The target was the YchJ-like middle NTF2-like domain-containing protein from Flavobacteriales.

Target sequence: MNCPCCSGKSYEECCKPYHTGEKHAPTAEALMRSRFSAFAIPNGEYLMETTLPGKRKYHNKQDLQEWGEINEWTKLEIIQTPALNHVEFKAYYTDQDGHPQIHHEFSVFQKMHERWYYVSGEFLN

Starting nanobody, numbered sequentially along its chain: QLQLVESGGGLVQAGGSMRLSCAASRNNSISLDGWHRQAPGKQRELVAKISVRRTYYADSVKGRFTISRDNTKNTVYLQMNSLKVEDTAVYYCAALNFMGLKDYWGQGTQVTVSS

A model of the two together, with the target as the first chain:
Amino acid sequence: MNCPCCSGKSYEECCKPYHTGEKHAPTAEALMRSRFSAFAIPNGEYLMETTLPGKRKYHNKQDLQEWGEINEWTKLEIIQTPALNHVEFKAYYTDQDGHPQIHHEFSVFQKMHERWYYVSGEFLN
Amino acid sequence: QLQLVESGGGLVQAGGSMRLSCAASRNNSISLDGWHRQAPGKQRELVAKISVRRTYYADSVKGRFTISRDNTKNTVYLQMNSLKVEDTAVYYCAALNFMGLKDYWGQGTQVTVSS
Repeated sequence: MNCPCCSGKSYEECCKPYHTGEKHAPTAEALMRSRFSAFAIPNGEYLMETTLPGKRKYHNKQDLQEWGEINEWTKLEIIQTPALNHVEFKAYYTDQDGHPQIHHEFSVFQKMHERWYYVSGEFLN
Repeated sequence: QLQLVESGGGLVQAGGSMRLSCAASRNNSISLDGWHRQAPGKQRELVAKISVRRTYYADSVKGRFTISRDNTKNTVYLQMNSLKVEDTAVYYCAALNFMGLKDYWGQGTQVTVSS
């Protein structure tokens, strides 16, 4: 199947190795793509594991799983990567009420001990 | 920018009831998650949260507090019954950002329970 992250590769060649733990995402962009795929599969455990460790205590992997499940994830568009740890993207999805939505975000990531983690994001208009 | 606005706090007598409201300034890409509180000199603690399928309550409030959501108004409510002096705190609502991180917090509303 095509990878949900819209890289143009198959899921097996793109995000699956990250989701299974065979490899770690090598860049902030790769992590962003793998997290979008994790919402679409869904894979709440991967979403939790790739959240900055100090921020995990406020989260529940079942809630992340449910957020992925209630939406239909249709497209990810990477707008720019202005620094090693920054990704600007648009995520397209159909919400639980059937309404198409576009989420535009500037996200910050952090590399720790050879692994990338999601830190924060700013919603853009 | 997104803002969360709490309302409904104030002074109440022990045994009384109070309803807090939290409204989001925008209706996109945010999941209102629930309520935390912070008493003087204590750490902020989770009080109640609501997901699509489940609710959670801290043991100290279970049976007395009820969380609910009105999606048409982007508002989450906390109904607090049988209030105790120990419930005195600043109550904060929180929301998850699109990526599932609890990054949005209201300014807080004071709840004071007198004996």

All structures and effects on binding were computed with a model, not measured.

## Variant 1

Swapping R to M at position 54, in CDR2, was predicted to diminish binding sharply. R54 had formed salt bridges with D63 and E66 on a target helix and leaned against Q62. With methionine, the binder could not be placed reliably, plausibly because that charge pairing was gone.

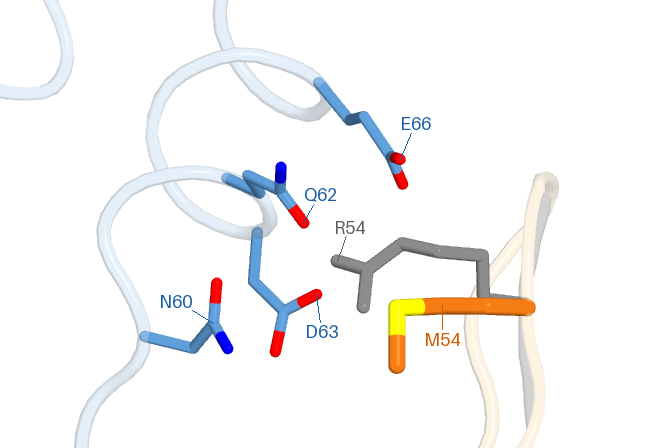
R to M at position 54, overlaid on the earlier pose, with the old side chain gray, the new one orange and target Q62, D63 and E66 blue. Throughout, dashed lines are the polar contacts of just the one model drawn; the text follows the consensus of the predictions, so the two can differ.

## Variant 2

With N to E at position 28, in CDR1, the variant scored far below the starting design. N28 had rested against target F123, whereas the glutamate variant had no dependable pose. A negative charge may have been unwelcome beside that ring.

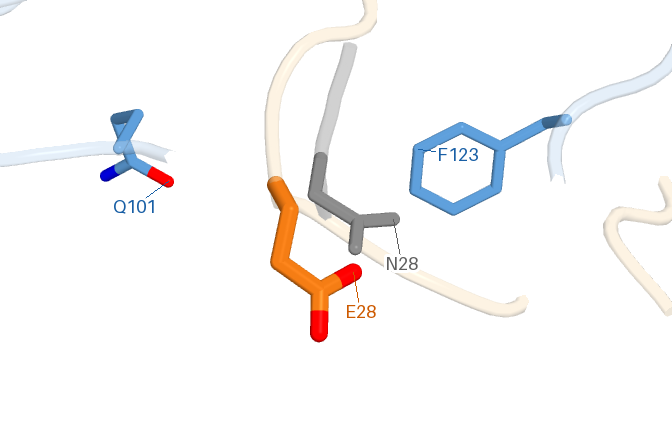
N to E at position 28, with target Q101 and F123.

## Variant 3

N to D at position 28 was also predicted to bind much worse, again leaving the pose uncertain. Aspartate is nearly the size of asparagine, which pointed to charge rather than length as the problem near target F123.

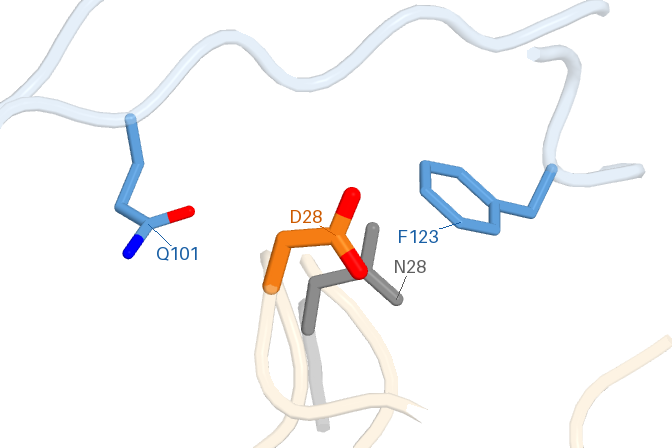
N to D at position 28, with target Q101 and F123.

## Variant 4

G to Q at position 100, in CDR3, was predicted to boost binding greatly. Glycine had offered only a backbone hydrogen bond to target H59. Glutamine kept it and reached target F39, L64 and W67, probably covering hydrophobic surface that glycine left bare. Binder S51 and V52 also gained contacts along the target helix. This variant became the current lead.

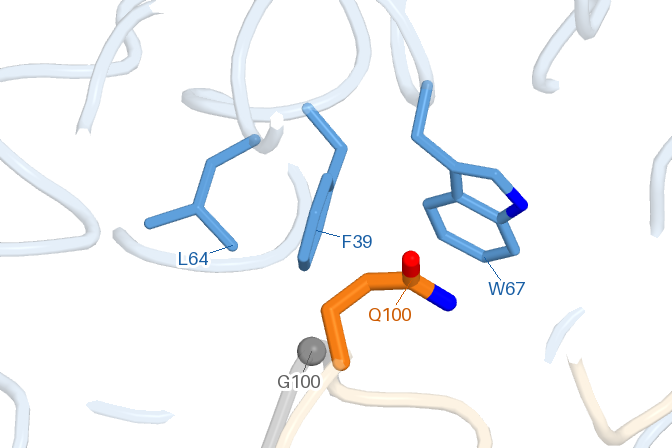
G to Q at position 100, with target F39, L64 and W67.

## Variant 5

This variant combined N to F at position 28, M to I at position 99 and Q to L at position 100. It scored below the current lead. In a shifted pose, F28 met target F123 in place of Y93 and Q101. I99 left target M32, R35, F39 and Y118 for W67, W73 and H103, while L100 abandoned the patch that glutamine had covered. No single swap could be blamed.

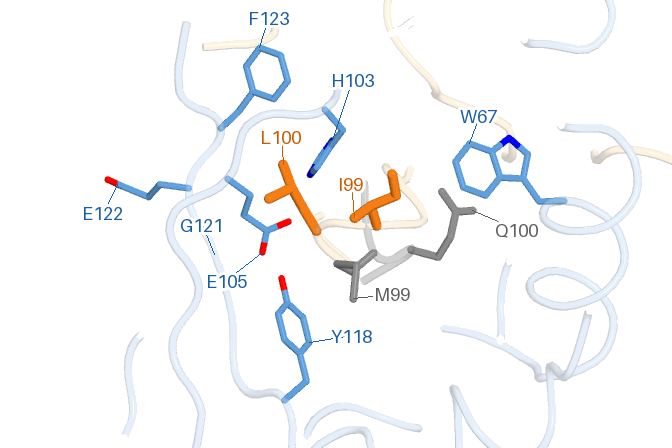
M to I at position 99 and Q to L at position 100, with target W67, H103 and Y118.

## Variant 6

V to P at position 52, in CDR2, was predicted to diminish binding. Proline kept valine's contacts with target E66 and I70 but lost W67. Binder S51 and Y56 also lost their hydrogen bonds to target D63, suggesting that the rigid residue had bent the loop.

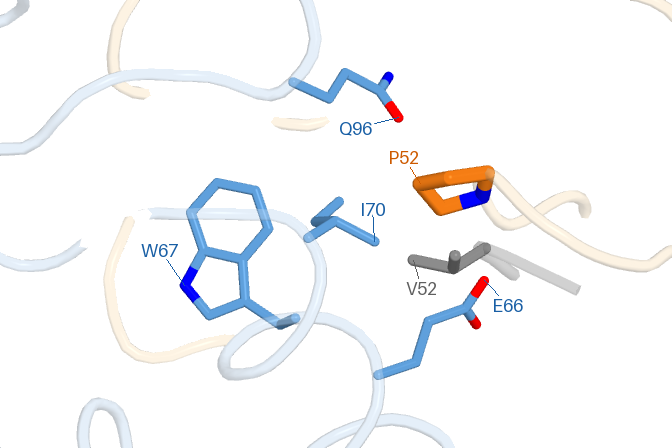
V to P at position 52, with target E66, W67 and I70.

## Variant 7

Together, S to N at position 29, V to P at position 52 and K to E at position 102 scored below the current lead. In CDR1, N29 stayed against target F123 but lost serine's hydrogen bond to H103. P52 slipped off the helix, while E102 in CDR3 kept the backbone bond to target H59. Proline had already hurt alone, so the other swaps were hard to judge.

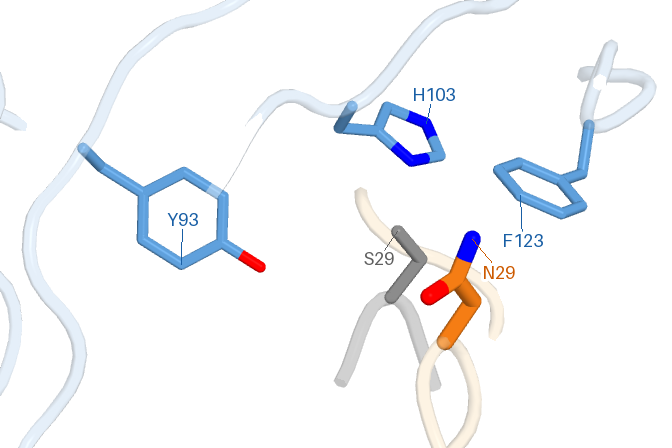
S to N at position 29, with target Y93, H103 and F123.

## Variant 8

The variant with S to G at position 51, in CDR2, was predicted to bind worse. Serine had hydrogen-bonded to target D63, which glycine only grazed. The missing hydroxyl was a likely cause, although a looser backbone may have contributed.

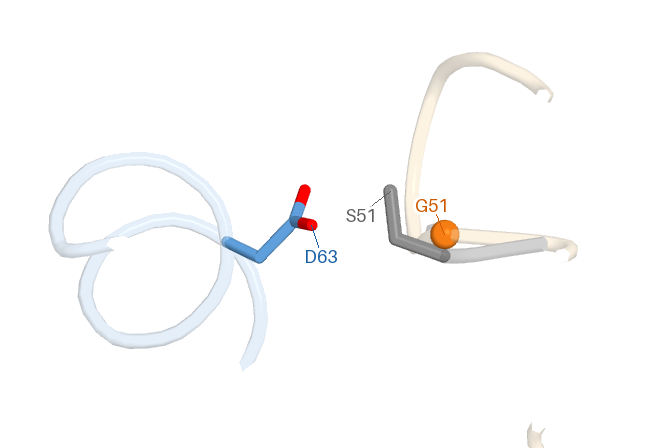
S to G at position 51, with target D63.

## Variant 9

F to Y at position 98, in CDR3, left predicted binding about unchanged. F98 had sat in a largely aromatic pocket formed by target W67, W73, A91, Y93 and H103. The pose shifted, placing tyrosine against target D63, L64 and W67, while binder M99 moved onto W67 and W73, perhaps compensating. The swap was not kept.

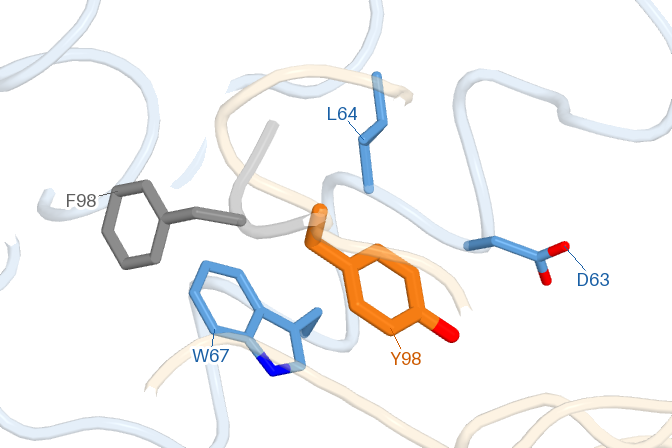
F to Y at position 98, with the old binder overlaid on the new pose beside target D63, L64 and W67.

## Variant 10

R to H at position 54, F to M at position 98 and K to Q at position 102 together scored about level with the current lead. The binder shifted, and M98 retained only target W67. H54 replaced arginine's salt bridges with hydrogen bonds to target Q62 and E66, and Q102 bonded to target Y118 and G121 instead of H59. Gains may have offset losses, and none of the swaps was kept.

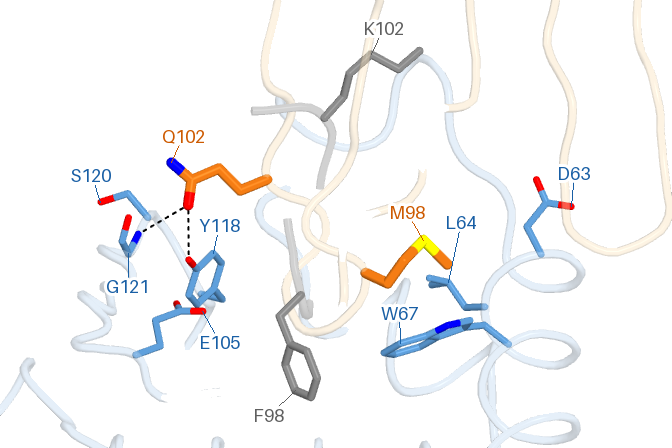
F to M at position 98 and K to Q at position 102, with target W67, Y118 and G121.

## Variant 11

Combining S to H at position 29, V to I at position 52 and Y to H at position 56 was predicted to diminish binding severely. H29 and I52 preserved their predecessors' contacts, but H56, in CDR2, lost tyrosine's hydrogen bonds to target N60 and D63. The pose moved, and binder S51 also let go of D63. Weaker anchoring there was a plausible cause, though no swap was isolated.

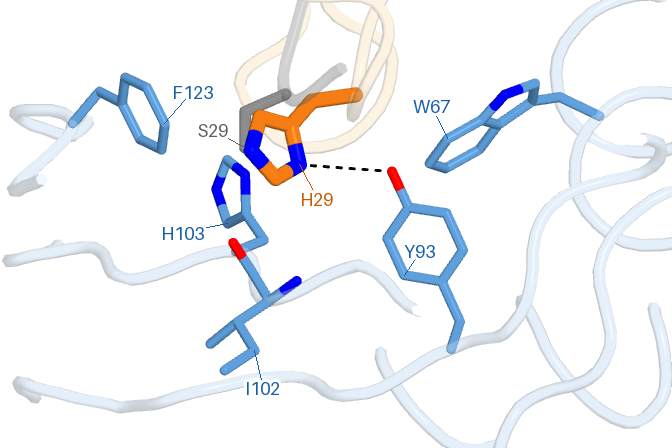
S to H at position 29, with target Y93, H103 and F123.

## Variant 12

T in this variant came from swapping F to T at position 98, which scored far below the current lead. Of the target's aromatic pocket, threonine reached only W67, and binder N97 lost its hydrogen bond to target Y118. Since tyrosine had been tolerated, as had methionine in combination, threonine was probably too short.

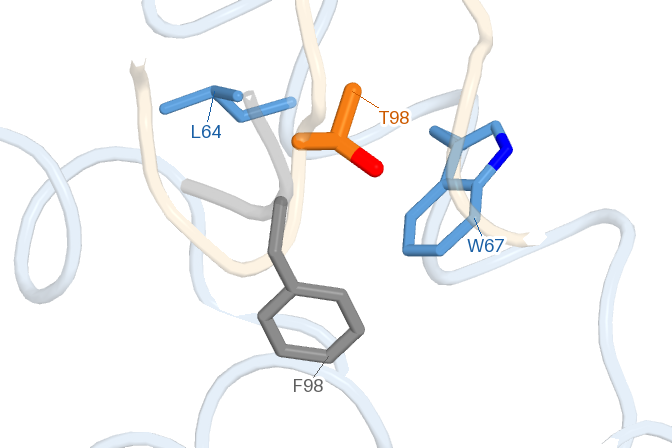
F to T at position 98, with the old binder overlaid on the new pose beside target L64 and W67.

## Variant 13

A variant carrying F to Y at position 98, M to F at position 99 and D to S at position 103 was predicted to bind better. The pose shifted, with Y98 lying against target L64 and W67. F99 left methionine's site for the aromatic pocket, touching target F39, W67, W73, F89, A91 and H103. S103 lost aspartate's marginal contacts. Refilling the pocket with a ring may have driven the gain, but F99 was never tested alone. All three CDR3 swaps were carried forward in the current lead.

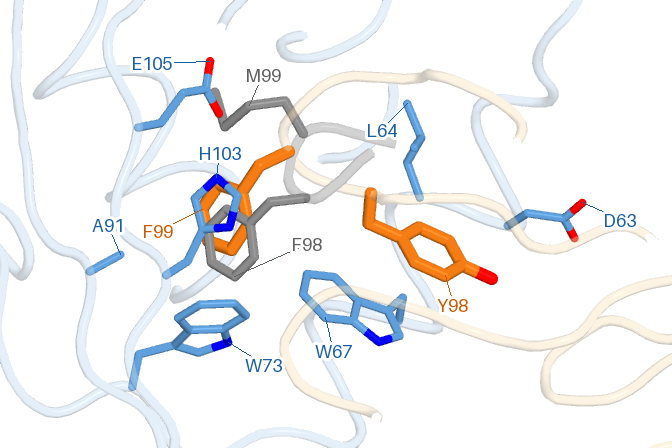
M to F at position 99 and F to Y at position 98, with target L64, W67, W73 and H103.

## Variant 14

L to S at position 101, in CDR3, made little difference to predicted binding. Leucine had touched target T51, H59 and L64, whereas serine met K55. Binder L96 picked up target Y58 and H59, possibly making up the loss. The current lead kept leucine.

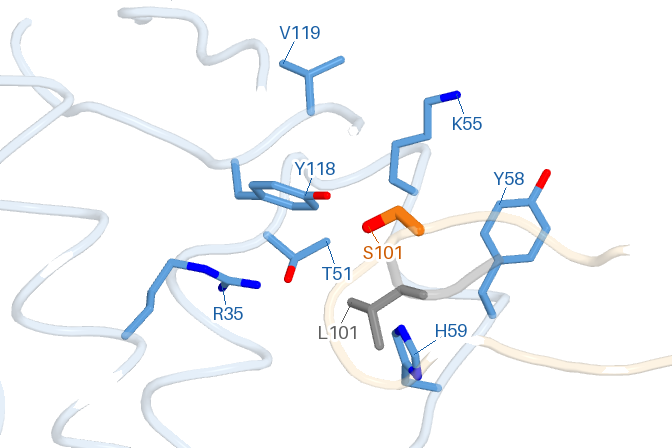
L to S at position 101, with target T51, K55 and H59.

## Variant 15

S to N at position 29, I to P at position 30 and L to S at position 101 jointly scored below the current lead. N29 lost the hydrogen bonds to target Y93 and H103, P30 traded target F123 for W67, and S101 again met target K55. Because S101 alone had been neutral, suspicion fell on the CDR1 swaps.

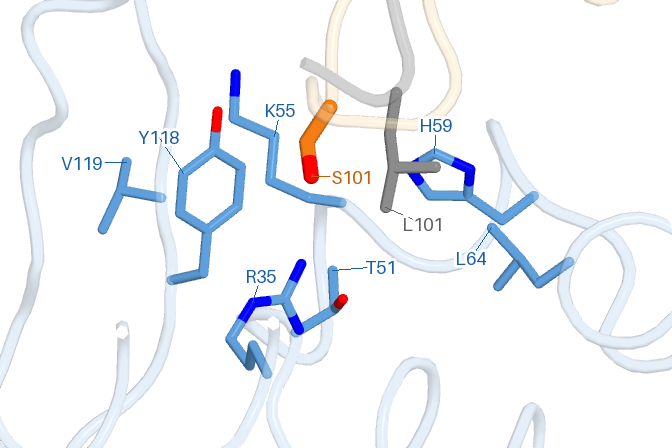
L to S at position 101, with target K55, H59 and L64.

## Variant 16

With I to P at position 30, V to P at position 52 and L to S at position 101, the nanobody was predicted to bind worse. P30 lost target F123, P52 lost target E66, and binder S29 came away from H103. S101 still hydrogen-bonded to target H59. The prolines may have distorted their loops, consistent with the earlier proline variants.

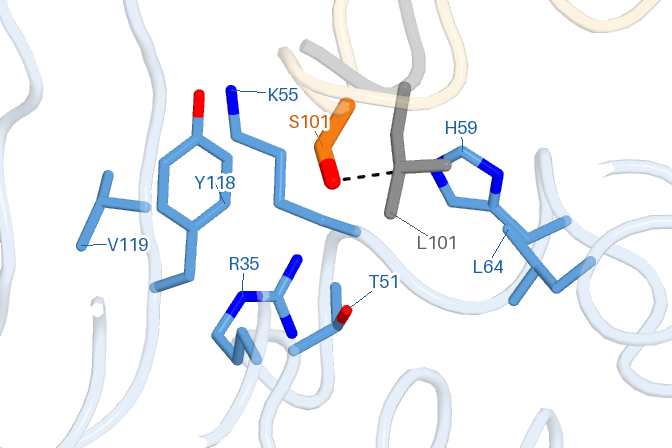
L to S at position 101, with target H59 and Y118.

## Variant 17

L to Y at position 101 was predicted to diminish binding. Tyrosine kept target H59 and L64, lost T51, and added Y58 and a hydrogen bond to the N60 backbone. However, binder I30, Y98 and F99 lost touch with target F123, L64 and F89, respectively. The larger ring seemed to gain its contacts at the expense of others.

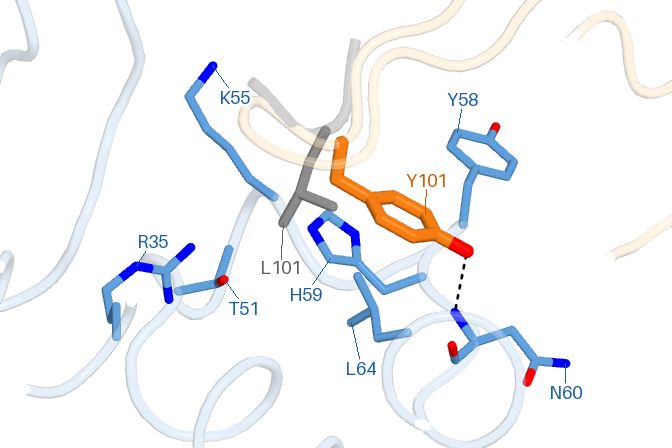
L to Y at position 101, with target Y58, H59, N60 and L64.

## Variant 18

Swapping L to M at position 101 scored below the current lead. Methionine retained leucine's contacts and added target Y118, so the local picture did not explain the drop. Farther away, binder I30 lost target F123 and binder S51 lost its bond to D63, which may have mattered.

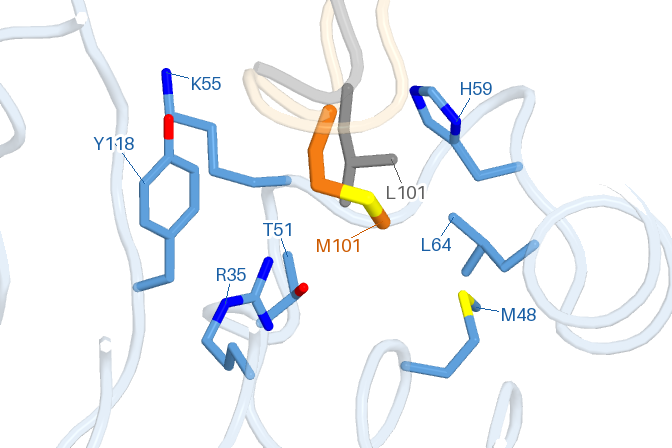
L to M at position 101, with target T51, H59, L64 and Y118.

## Variant 19

N to G at position 27, R to M at position 53 and Y to F at position 98 gave a variant predicted to bind far worse. In CDR1, N27 had only brushed the target, and glycine made no lasting contact. F98 kept tyrosine's contacts with target L64 and W67. In CDR2, M53 lost arginine's salt bridge to target E69, the likeliest cause, although the swaps were not separated.

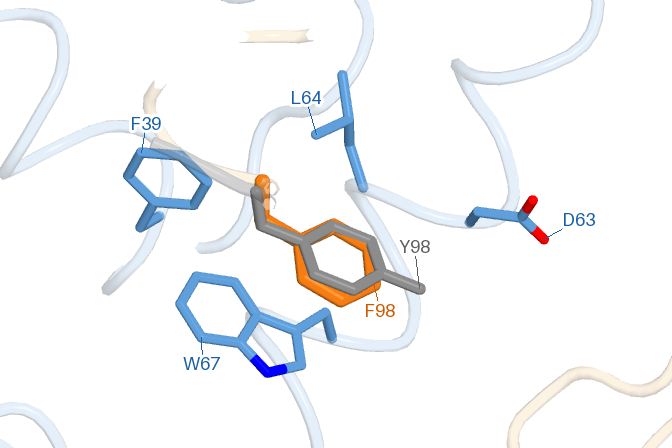
Y to F at position 98, with target D63, L64 and W67.

## Final design

Variant 13 was the best overall and was predicted to bind far better than the start, with moderate confidence in its modelled interface. It carried F to Y at position 98, M to F at position 99, G to Q at position 100 and D to S at position 103.

Final sequence: QLQLVESGGGLVQAGGSMRLSCAASRNNSISLDGWHRQAPGKQRELVAKISVRRTYYADSVKGRFTISRDNTKNTVYLQMNSLKVEDTAVYYCAALNYFQLKSYWGQGTQVTVSS

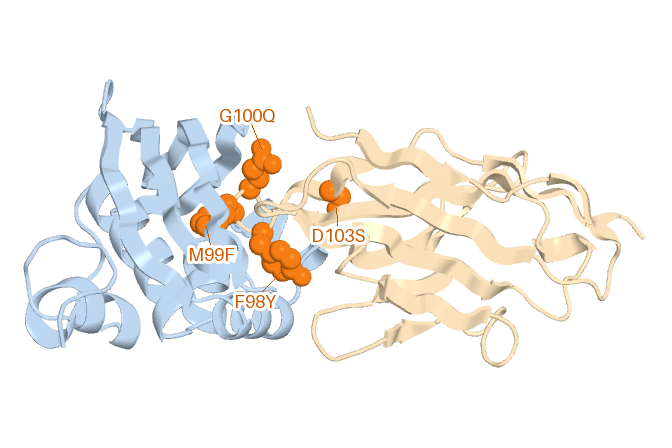
The final complex, with the target pale blue, the binder pale orange and side chains that differ from the start as orange spheres.

The predictions favored large CDR3 side chains around target W67: a ring in the aromatic pocket, finally supplied by F99, and a bulky neighbor at position 98. Glutamine at position 100 gave the only isolated gain, although it ended up bonded to the target G121 backbone, away from its first site. Position 101 accepted leucine or serine, but the longer methionine and tyrosine fared worse.

Against the target's acidic helix face of D63, E66 and E69, the predictions favored positive charges and hydrogen-bond donors, supplied by binder K49, S51, R53 and R54, with V52 adding hydrophobic contact. In CDR1, they favored neutral N28, small polar S29 and hydrophobic I30 near target H103 and F123. They disfavored acids at position 28, glycine at 51, threonine at 98, and variants with proline at 30 or 52 or methionine replacing R53 or R54.